Designing a minibinder against a DUF1993 domain-containing protein

How does a small helical protein grip a surface that mixes charged side chains, exposed backbone and nonpolar patches? This site on a DUF1993 domain-containing protein from Pseudomonadota poses that problem. Its helices carry acidic, basic and hydrophobic residues, beside a loop with prolines, a glycine and a threonine between an arginine and a lysine.

Target sequence: MTISYYAASVPVFKQALNALKDILKKAEAHATAKSIDADVFLKARLFPDMLNLTRQVQIAADFAKGVPARLANVEVPPYEDNEASFADLQARLDKTIAFIDGLKPEQFEGAAGREIVLRPGTPKEKRFTGEAYLLHYGVQHFFFHVTTAYDIFRHNGVEIGKGDYIGTY

Starting minibinder, 66 residues: QVTRADLIEAVRQAAKAYVESGGDPDLYRAFRRAVKRYYRYDGEYPFKGDDAELREWLAYFQRQAQ

In silico complex, binder last:
């Protein structure tokens, strides 16, 4: 028995995105309860050369849509990076979940050997098999950004733990 | 709708204008903005914005022109 490329991507990313939504909800409630301006958290960073919370969530969503889309051979929808509130970030995660929920398991047939080309026609072009793309690139980048978002909130005193990061499955 | 190819072409034209000007700083900033706009379209790869990254793009297009 083998795990399909659908099973290894869509429900995995969806679990993490739903967990991130719950974390964002807790972070917003924390800010409200402590009279902290929401923008303080949205602009917070773990360190000066790391991306802020808003960017971490935006990029996590981009990988969550982009990885399954490319494995399923579907055009990746472009999102604008214009979020300025917790509600905006929630809407981006909802849009991302809705998009990947629309992908069908049958579309992932042949994904392992599919040539995935990122940023073609630019100096940043990268080529992968679907297998290498999912396992060595896509999953790694996605969870880096989700974990960084978690850590920014945790580091700033939001009462969350590993269970919140894992979510429900 | 703006396509990936449209954005890459905009970067190519901005790079060309900058090089042909002999280094006009306004054209450099326009070139930088075009590259940034492409990265925002891509979304997954954050744009550093440093001169080394922009030189990589210039060198790439100069090679394509040969």
């Amino acid at each position: 028995m083998t795990i399909s490329y659908y099973a290894a991507s869509v429900p995995v990313f969806k679990q993490a995105l739903n967990a991130l939504k719950d974390i964002l909800k807790k972070a917003e409630a924390h800010a409200t309860a402590k009279s902290i301006d929401a923008d303080v958290f949205l602009k917070a960073r773990l360190f000066p050369d790391m991306l802020n919370l808003t960017r971490q969530v935006q990029i996590a969503a981009d990988f969550a849509k982009g990885v399954p889309a490319r494995l399923a051979n579907v055009e990746v929808p472009p999102y604008e990076d214009n979020e300025a509130s917790f509600a905006d970030l929630q809407a981006r995660l909802d849009k991302t979940i809705a998009f990947i929920d629309g992908l069908k398991p049958e579309q992932f047939e042949g994904a392992a050997g599919r040539e995935i080309v990122l940023r073609p026609g630019t100096p940043k072009e990268k080529r992968f098999t679907g297998e290498a793309y999912l396992l060595h690139y896509g999953v790694q980048h996605f969870f880096f950004h989700v974990t960084t978002a978690y850590d920014i909130f945790r580091h700033n005193g939001v009462e969350i733990g590993k269970g919140d990061y894992i979510g429900t499955y | 709708q703006v396509t990936r190819a449209d954005l890459i072409e905009a970067v190519r034209q901005a790079a060309k204008a900058y090089v042909e000007s002999g280094g006009d700083p306004d054209l450099y900033r326009a070139f930088r903005r075009a590259v940034k706009r492409y990265y925002r379209y891509d979304g997954e790869y954050p744009f550093k914005g440093d001169d080394a990254e922009l030189r990589e793009w210039l060198a790439y297009f100069q090679r394509q022109a040969q």

All structures and binding outcomes here are computed, not measured. Each mutant is made from the best design so far, called the incumbent, and compared with it. Substitutions are always in the binder.

1. Problem: Y41 in helix 2 rests on target P78, and loop residue Y45 on target R119. Would you expect Y41→F/Y45→K to help the binder engage? Solution: Yes, it is predicted to help, and both substitutions are kept. F41 still meets target P78, suggesting that the hydroxyl is dispensable. K45 lies against target R119 and K124, despite the like charge. Neither substitution can be credited alone.

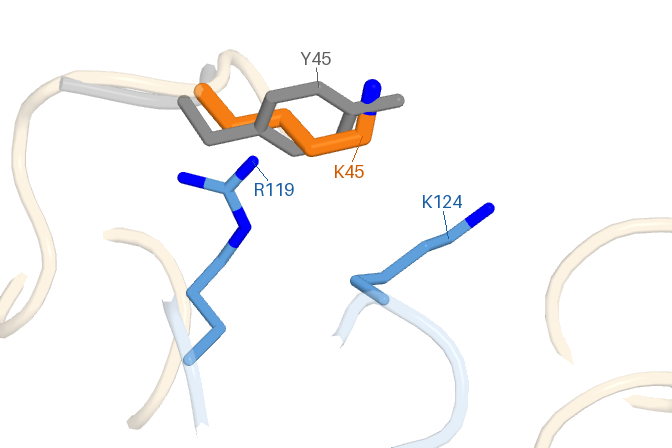
Y45→K beside target R119 and K124, with the old side chain gray, the new one orange and target residues blue. Dashes in these pictures mark polar contacts in a single prediction; the text counts only contacts that most of the models share.

2. Problem: F41 touches target P78, while loop residue E44 lies against target D62 and F63 and forms a salt bridge with target R70. Is F41→L/E44→A worth synthesizing for tighter binding? Solution: No, predicted binding is far worse. The mutant cannot be placed reliably on the target. Alanine cannot form the salt bridge, a plausible cause, though losing the ring at position 41 may also matter.

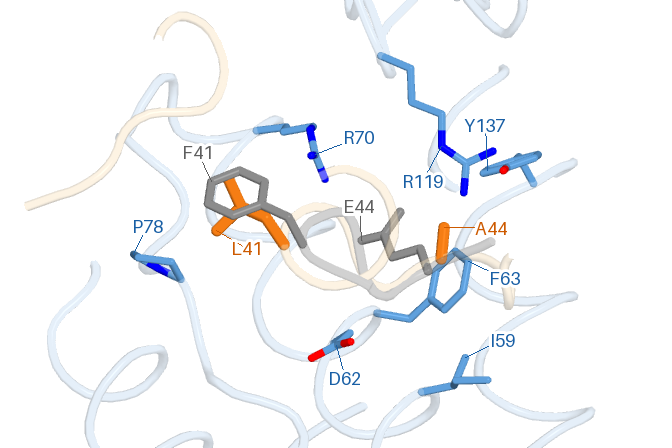
F41→L/E44→A, with target residues including D62, F63, R70 and P78.

3. Problem: E56 in helix 3 contacts target P123 and K124, pairing with the lysine's charge. Does E56→D favour or disfavour binding? Solution: It strongly disfavours predicted binding. No dependable pose emerges. Aspartate keeps the charge but is one methylene shorter, so reach probably matters here.

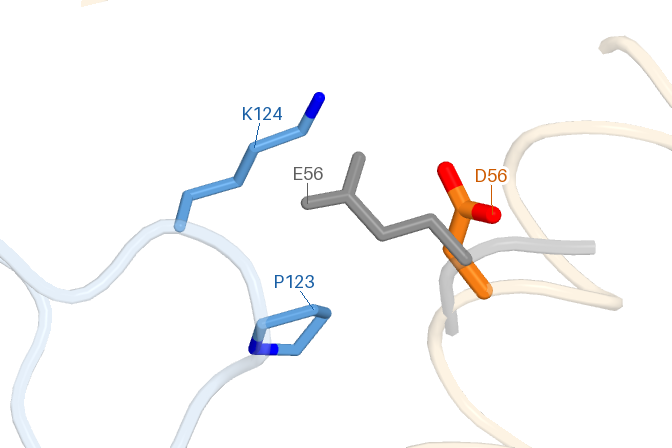
E56→D beside target P123 and K124.

4. Problem: I8 in helix 1 sits against target T122. How should I8→L rank against the incumbent? Solution: Far below it in predicted binding. The binder's placement becomes uncertain. Leucine is equally large but branches farther from the backbone, so this position may depend on shape, either at the interface or within the binder's fold.

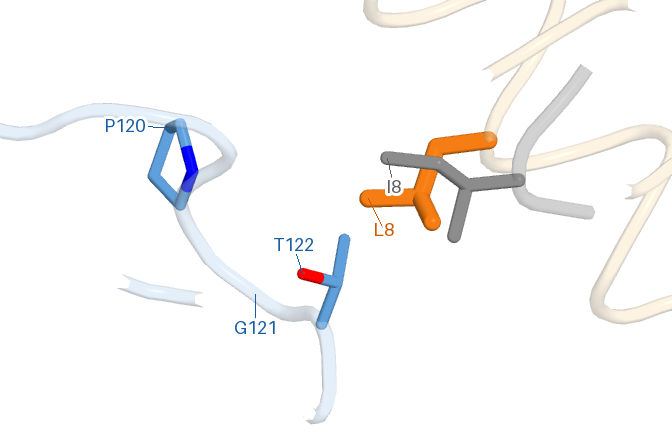
I8→L beside target P120, G121 and T122.

5. Problem: Y60 in helix 3 covers target G121, T122 and P123 and hydrogen-bonds to the backbone of the first two. Would you expect Y60→K to help engagement? Solution: No, it is predicted to hinder it severely. Modelling yields no convincing complex. A flexible cation probably substitutes poorly for a broad ring against this basic loop.

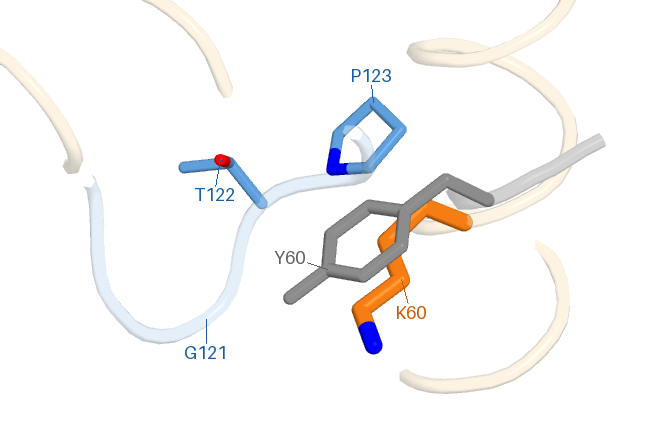
Y60→K beside target G121, T122 and P123.

6. Problem: In helix 2, Y38 leans on target R119 and T122, and F41 on target P78. Is Y38→R/F41→P worth making for tighter binding? Solution: No, it is expected to bind far worse. Its contacts cannot be assigned with confidence. Arginine may repel target R119 and proline may distort the helix, but the two effects cannot be separated.

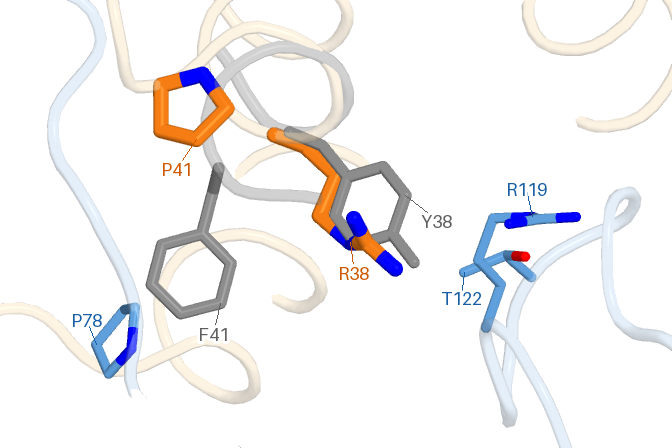
Y38→R/F41→P laid onto the earlier design's pose, with target P78, R119 and T122.

7. Problem: R40 in helix 2 hydrogen-bonds to the backbone of target D81 but lies near positively charged target R55. Y60 covers target G121 through P123, bonding to the backbone there. Does R40→Q/Y60→F favour or disfavour binding? Solution: It favours predicted binding, and this mutant becomes the incumbent. Q40 only grazes target Y79, while F60 keeps the ring's packing without the hydrogen bonds. Relief of charge repulsion may outweigh the lost bonds, although neither substitution is tested alone.

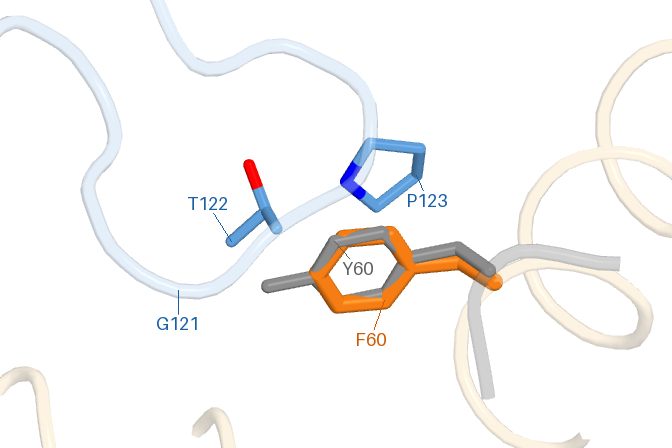
Y60→F beside target G121, T122 and P123.

8. Problem: R4 in helix 1 touches target P120, and Q62 in helix 3 has no consistent partner on the target. Where should R4→E/Q62→V rank? Solution: Far below the incumbent in computed binding. No trustworthy arrangement is found. Glutamate may lose the contact with the proline, or valine may weaken helix 3, but the contacts do not settle the cause.

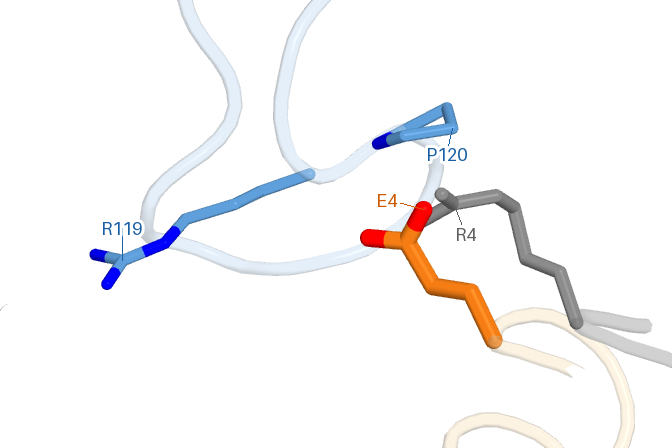
R4→E beside target R119 and P120.

9. Problem: E44 meets target D62, F63 and R70, and F60 lies over target G121 through P123. Should E44→V/F60→Y help the binder engage? Solution: No, modelled engagement is far poorer. The pose is unresolved. Earlier incumbents accommodate tyrosine at position 60, so losing the salt bridge to target R70 is the likelier cause.

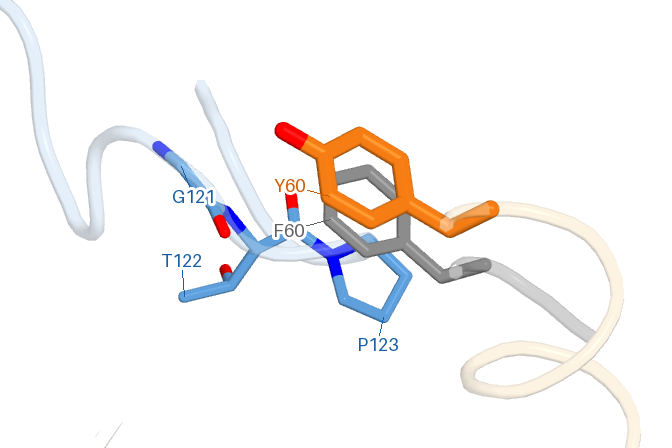
F60→Y beside target G121, T122 and P123.

10. Problem: R4 contacts target P120, and Y38 contacts target R119 and T122. If tighter binding is the goal, does R4→K/Y38→I merit synthesis? Solution: No, it is predicted to bind much more weakly. No reliable binding geometry appears. Lysine preserves the charge, so the loss may reflect the missing aromatic ring, arginine's particular shape, or both.

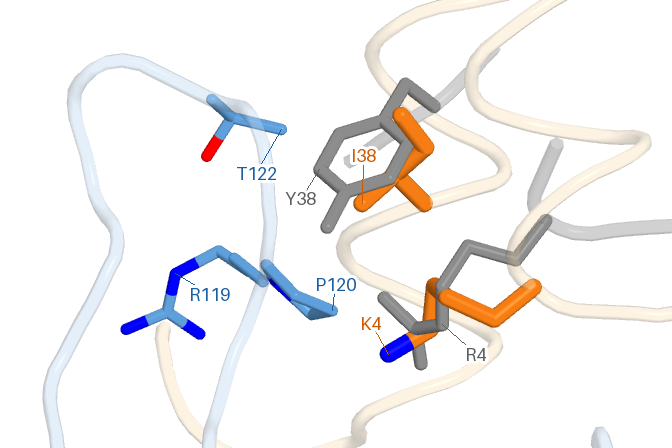
R4→K/Y38→I beside target R119, P120 and T122.

11. Problem: I8 touches target T122, and K45 runs alongside target R119 and K124. Comment on whether I8→Y/K45→E favours binding. Solution: It heavily disfavours binding in the prediction. The binder has no well-defined placement. Glutamate looks suited to these basic neighbours, but position 8 already responds badly to leucine, so the bulkier tyrosine could mask any benefit.

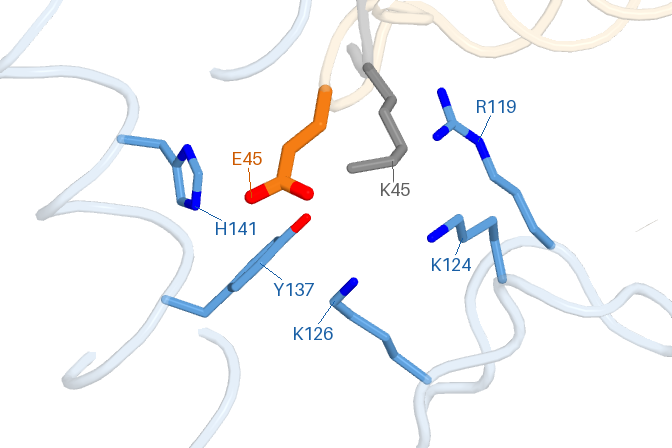
K45→E, with target residues including R119, K124 and K126.

12. Problem: D42 at the end of helix 2 touches target R119 and forms a salt bridge with it. How should D42→E rank against the incumbent? Solution: Above it in predicted binding, so E42 is carried forward. It still touches target R119, though without the salt bridge. The backbones of binder G43 and E44 gain hydrogen bonds to target R119 and D62, respectively, and binder E53 meets target K124. The longer side chain may let the adjoining loop settle more favourably.

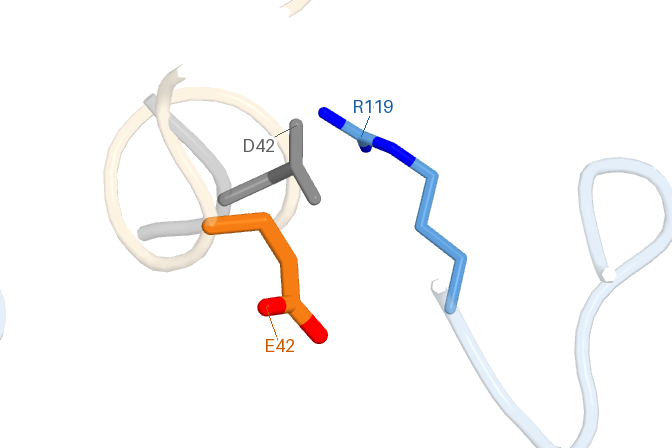
D42→E beside target R119.

13. Problem: R4 rests on target P120, while E56 touches target P123 and pairs with target K124. Would you expect R4→L/E56→Y to aid engagement? Solution: No, it is expected to hinder it greatly. The modelled complex is too uncertain to interpret. Tyrosine cannot replace the ion pair, a likely cost, and leucine at position 4 may add to it.

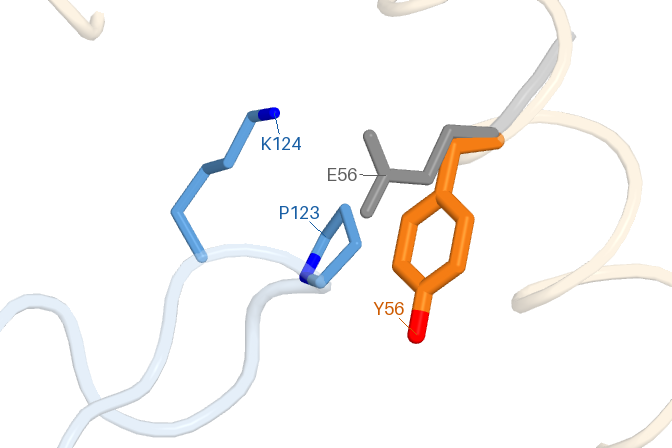
E56→Y laid onto the earlier design's pose, with target P123 and K124.

14. Problem: E44 lies against target D62 and F63, bonds to that aspartate through its own backbone, and pairs with target R70. Is E44→K worth synthesizing for tighter binding? Solution: No, computed binding is far worse. No credible pose results. Reversing the charge probably turns attraction to target R70 into repulsion, for which nearby target D62 apparently does not compensate.

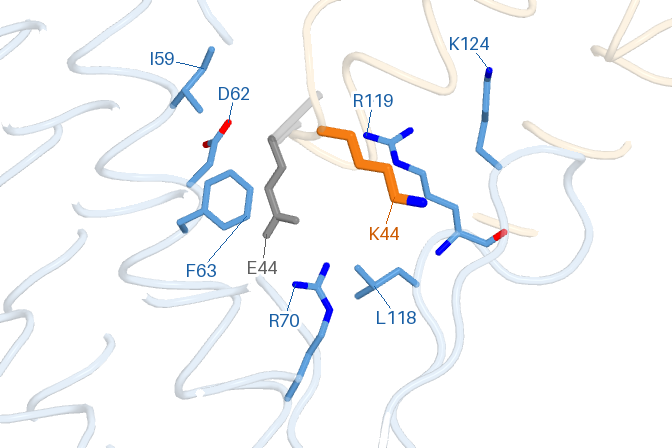
E44→K laid onto the earlier design's pose, with target residues including D62, F63 and R70.

15. Problem: E56 contacts target P123 and forms a salt bridge with target K124. Does E56→Q favour or disfavour binding? Solution: It disfavours predicted binding, plainly but not drastically. Q56 hydrogen-bonds to target K124, but the salt bridge and proline contact are gone, and binder Y39 no longer touches that lysine. Glutamine keeps glutamate's length, which may explain why it costs less than aspartate.

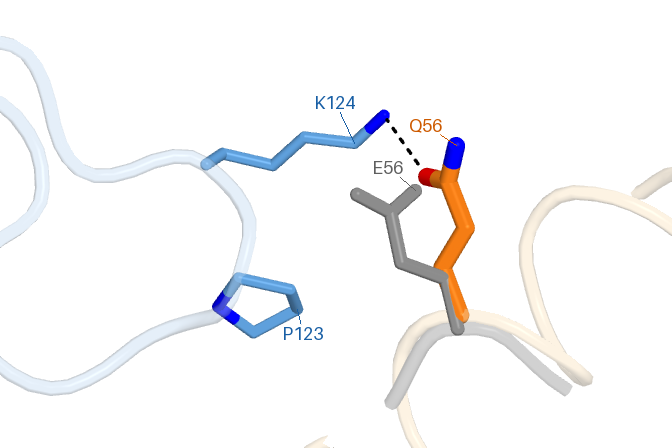
E56→Q beside target P123 and K124.

16. Problem: E44 engages target D62, F63 and R70, and F60 covers target G121 through P123. Where should E44→L/F60→V rank? Solution: Far below the incumbent in predicted binding. Its position on the target is undetermined. Leucine removes the charge and valine offers less surface than a ring, so either could be responsible.

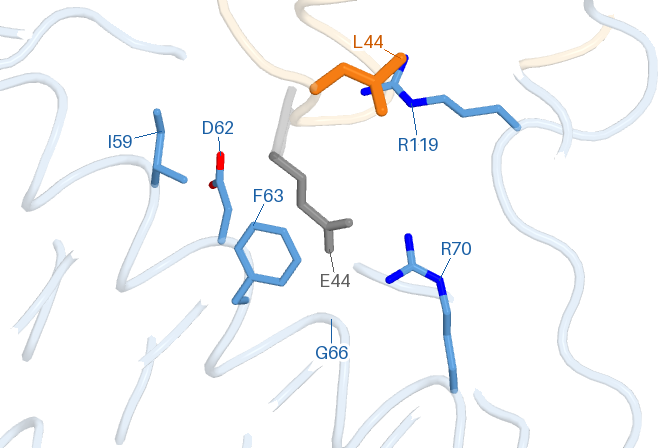
E44→L laid onto the earlier design's pose, with target residues including D62, F63 and R70.

The best design of the series carries R40→Q/Y41→F/D42→E/Y45→K/Y60→F. It ranks far above the start in predicted binding, and its interface is modelled with confidence.

Final sequence: QVTRADLIEAVRQAAKAYVESGGDPDLYRAFRRAVKRYYQFEGEKPFKGDDAELREWLAFFQRQAQ

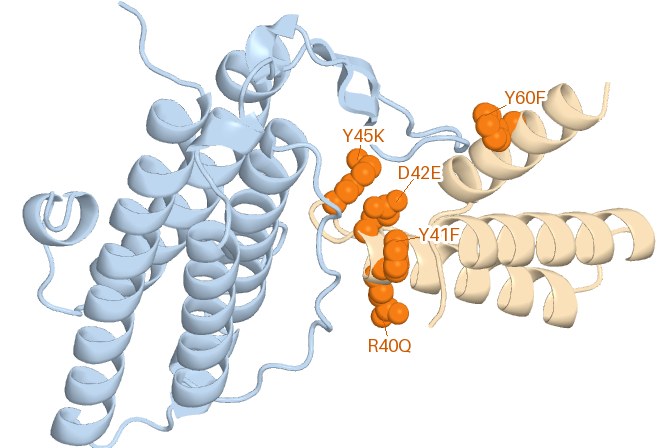
The whole final complex, with the target pale blue, the binder pale orange and side chains that differ from the start as orange spheres.

The predictions favour a binder that surrounds the target loop from R119 to K124 and supplies well-placed glutamates: E44 for target R70 and E56 for target K124. At position 56, both length and charge appear to count. They also favour isoleucine at position 8 against target T122, and an aromatic ring at 60 over target G121 through P123, with no need for a hydroxyl. At 42, glutamate outranks aspartate.

Support for neutral Q40, aromatic F41 and K45 comes only from paired substitutions, as does the case for keeping R4 and Y38. Binder Y39, G43, E53 and W57 also contact the target loop but are never varied.

The predictions argue against removing or reversing the charge at 44, shortening or neutralizing 56, reshaping 8, and giving up the ring at 60. Even a conservative substitution can be costly at this site.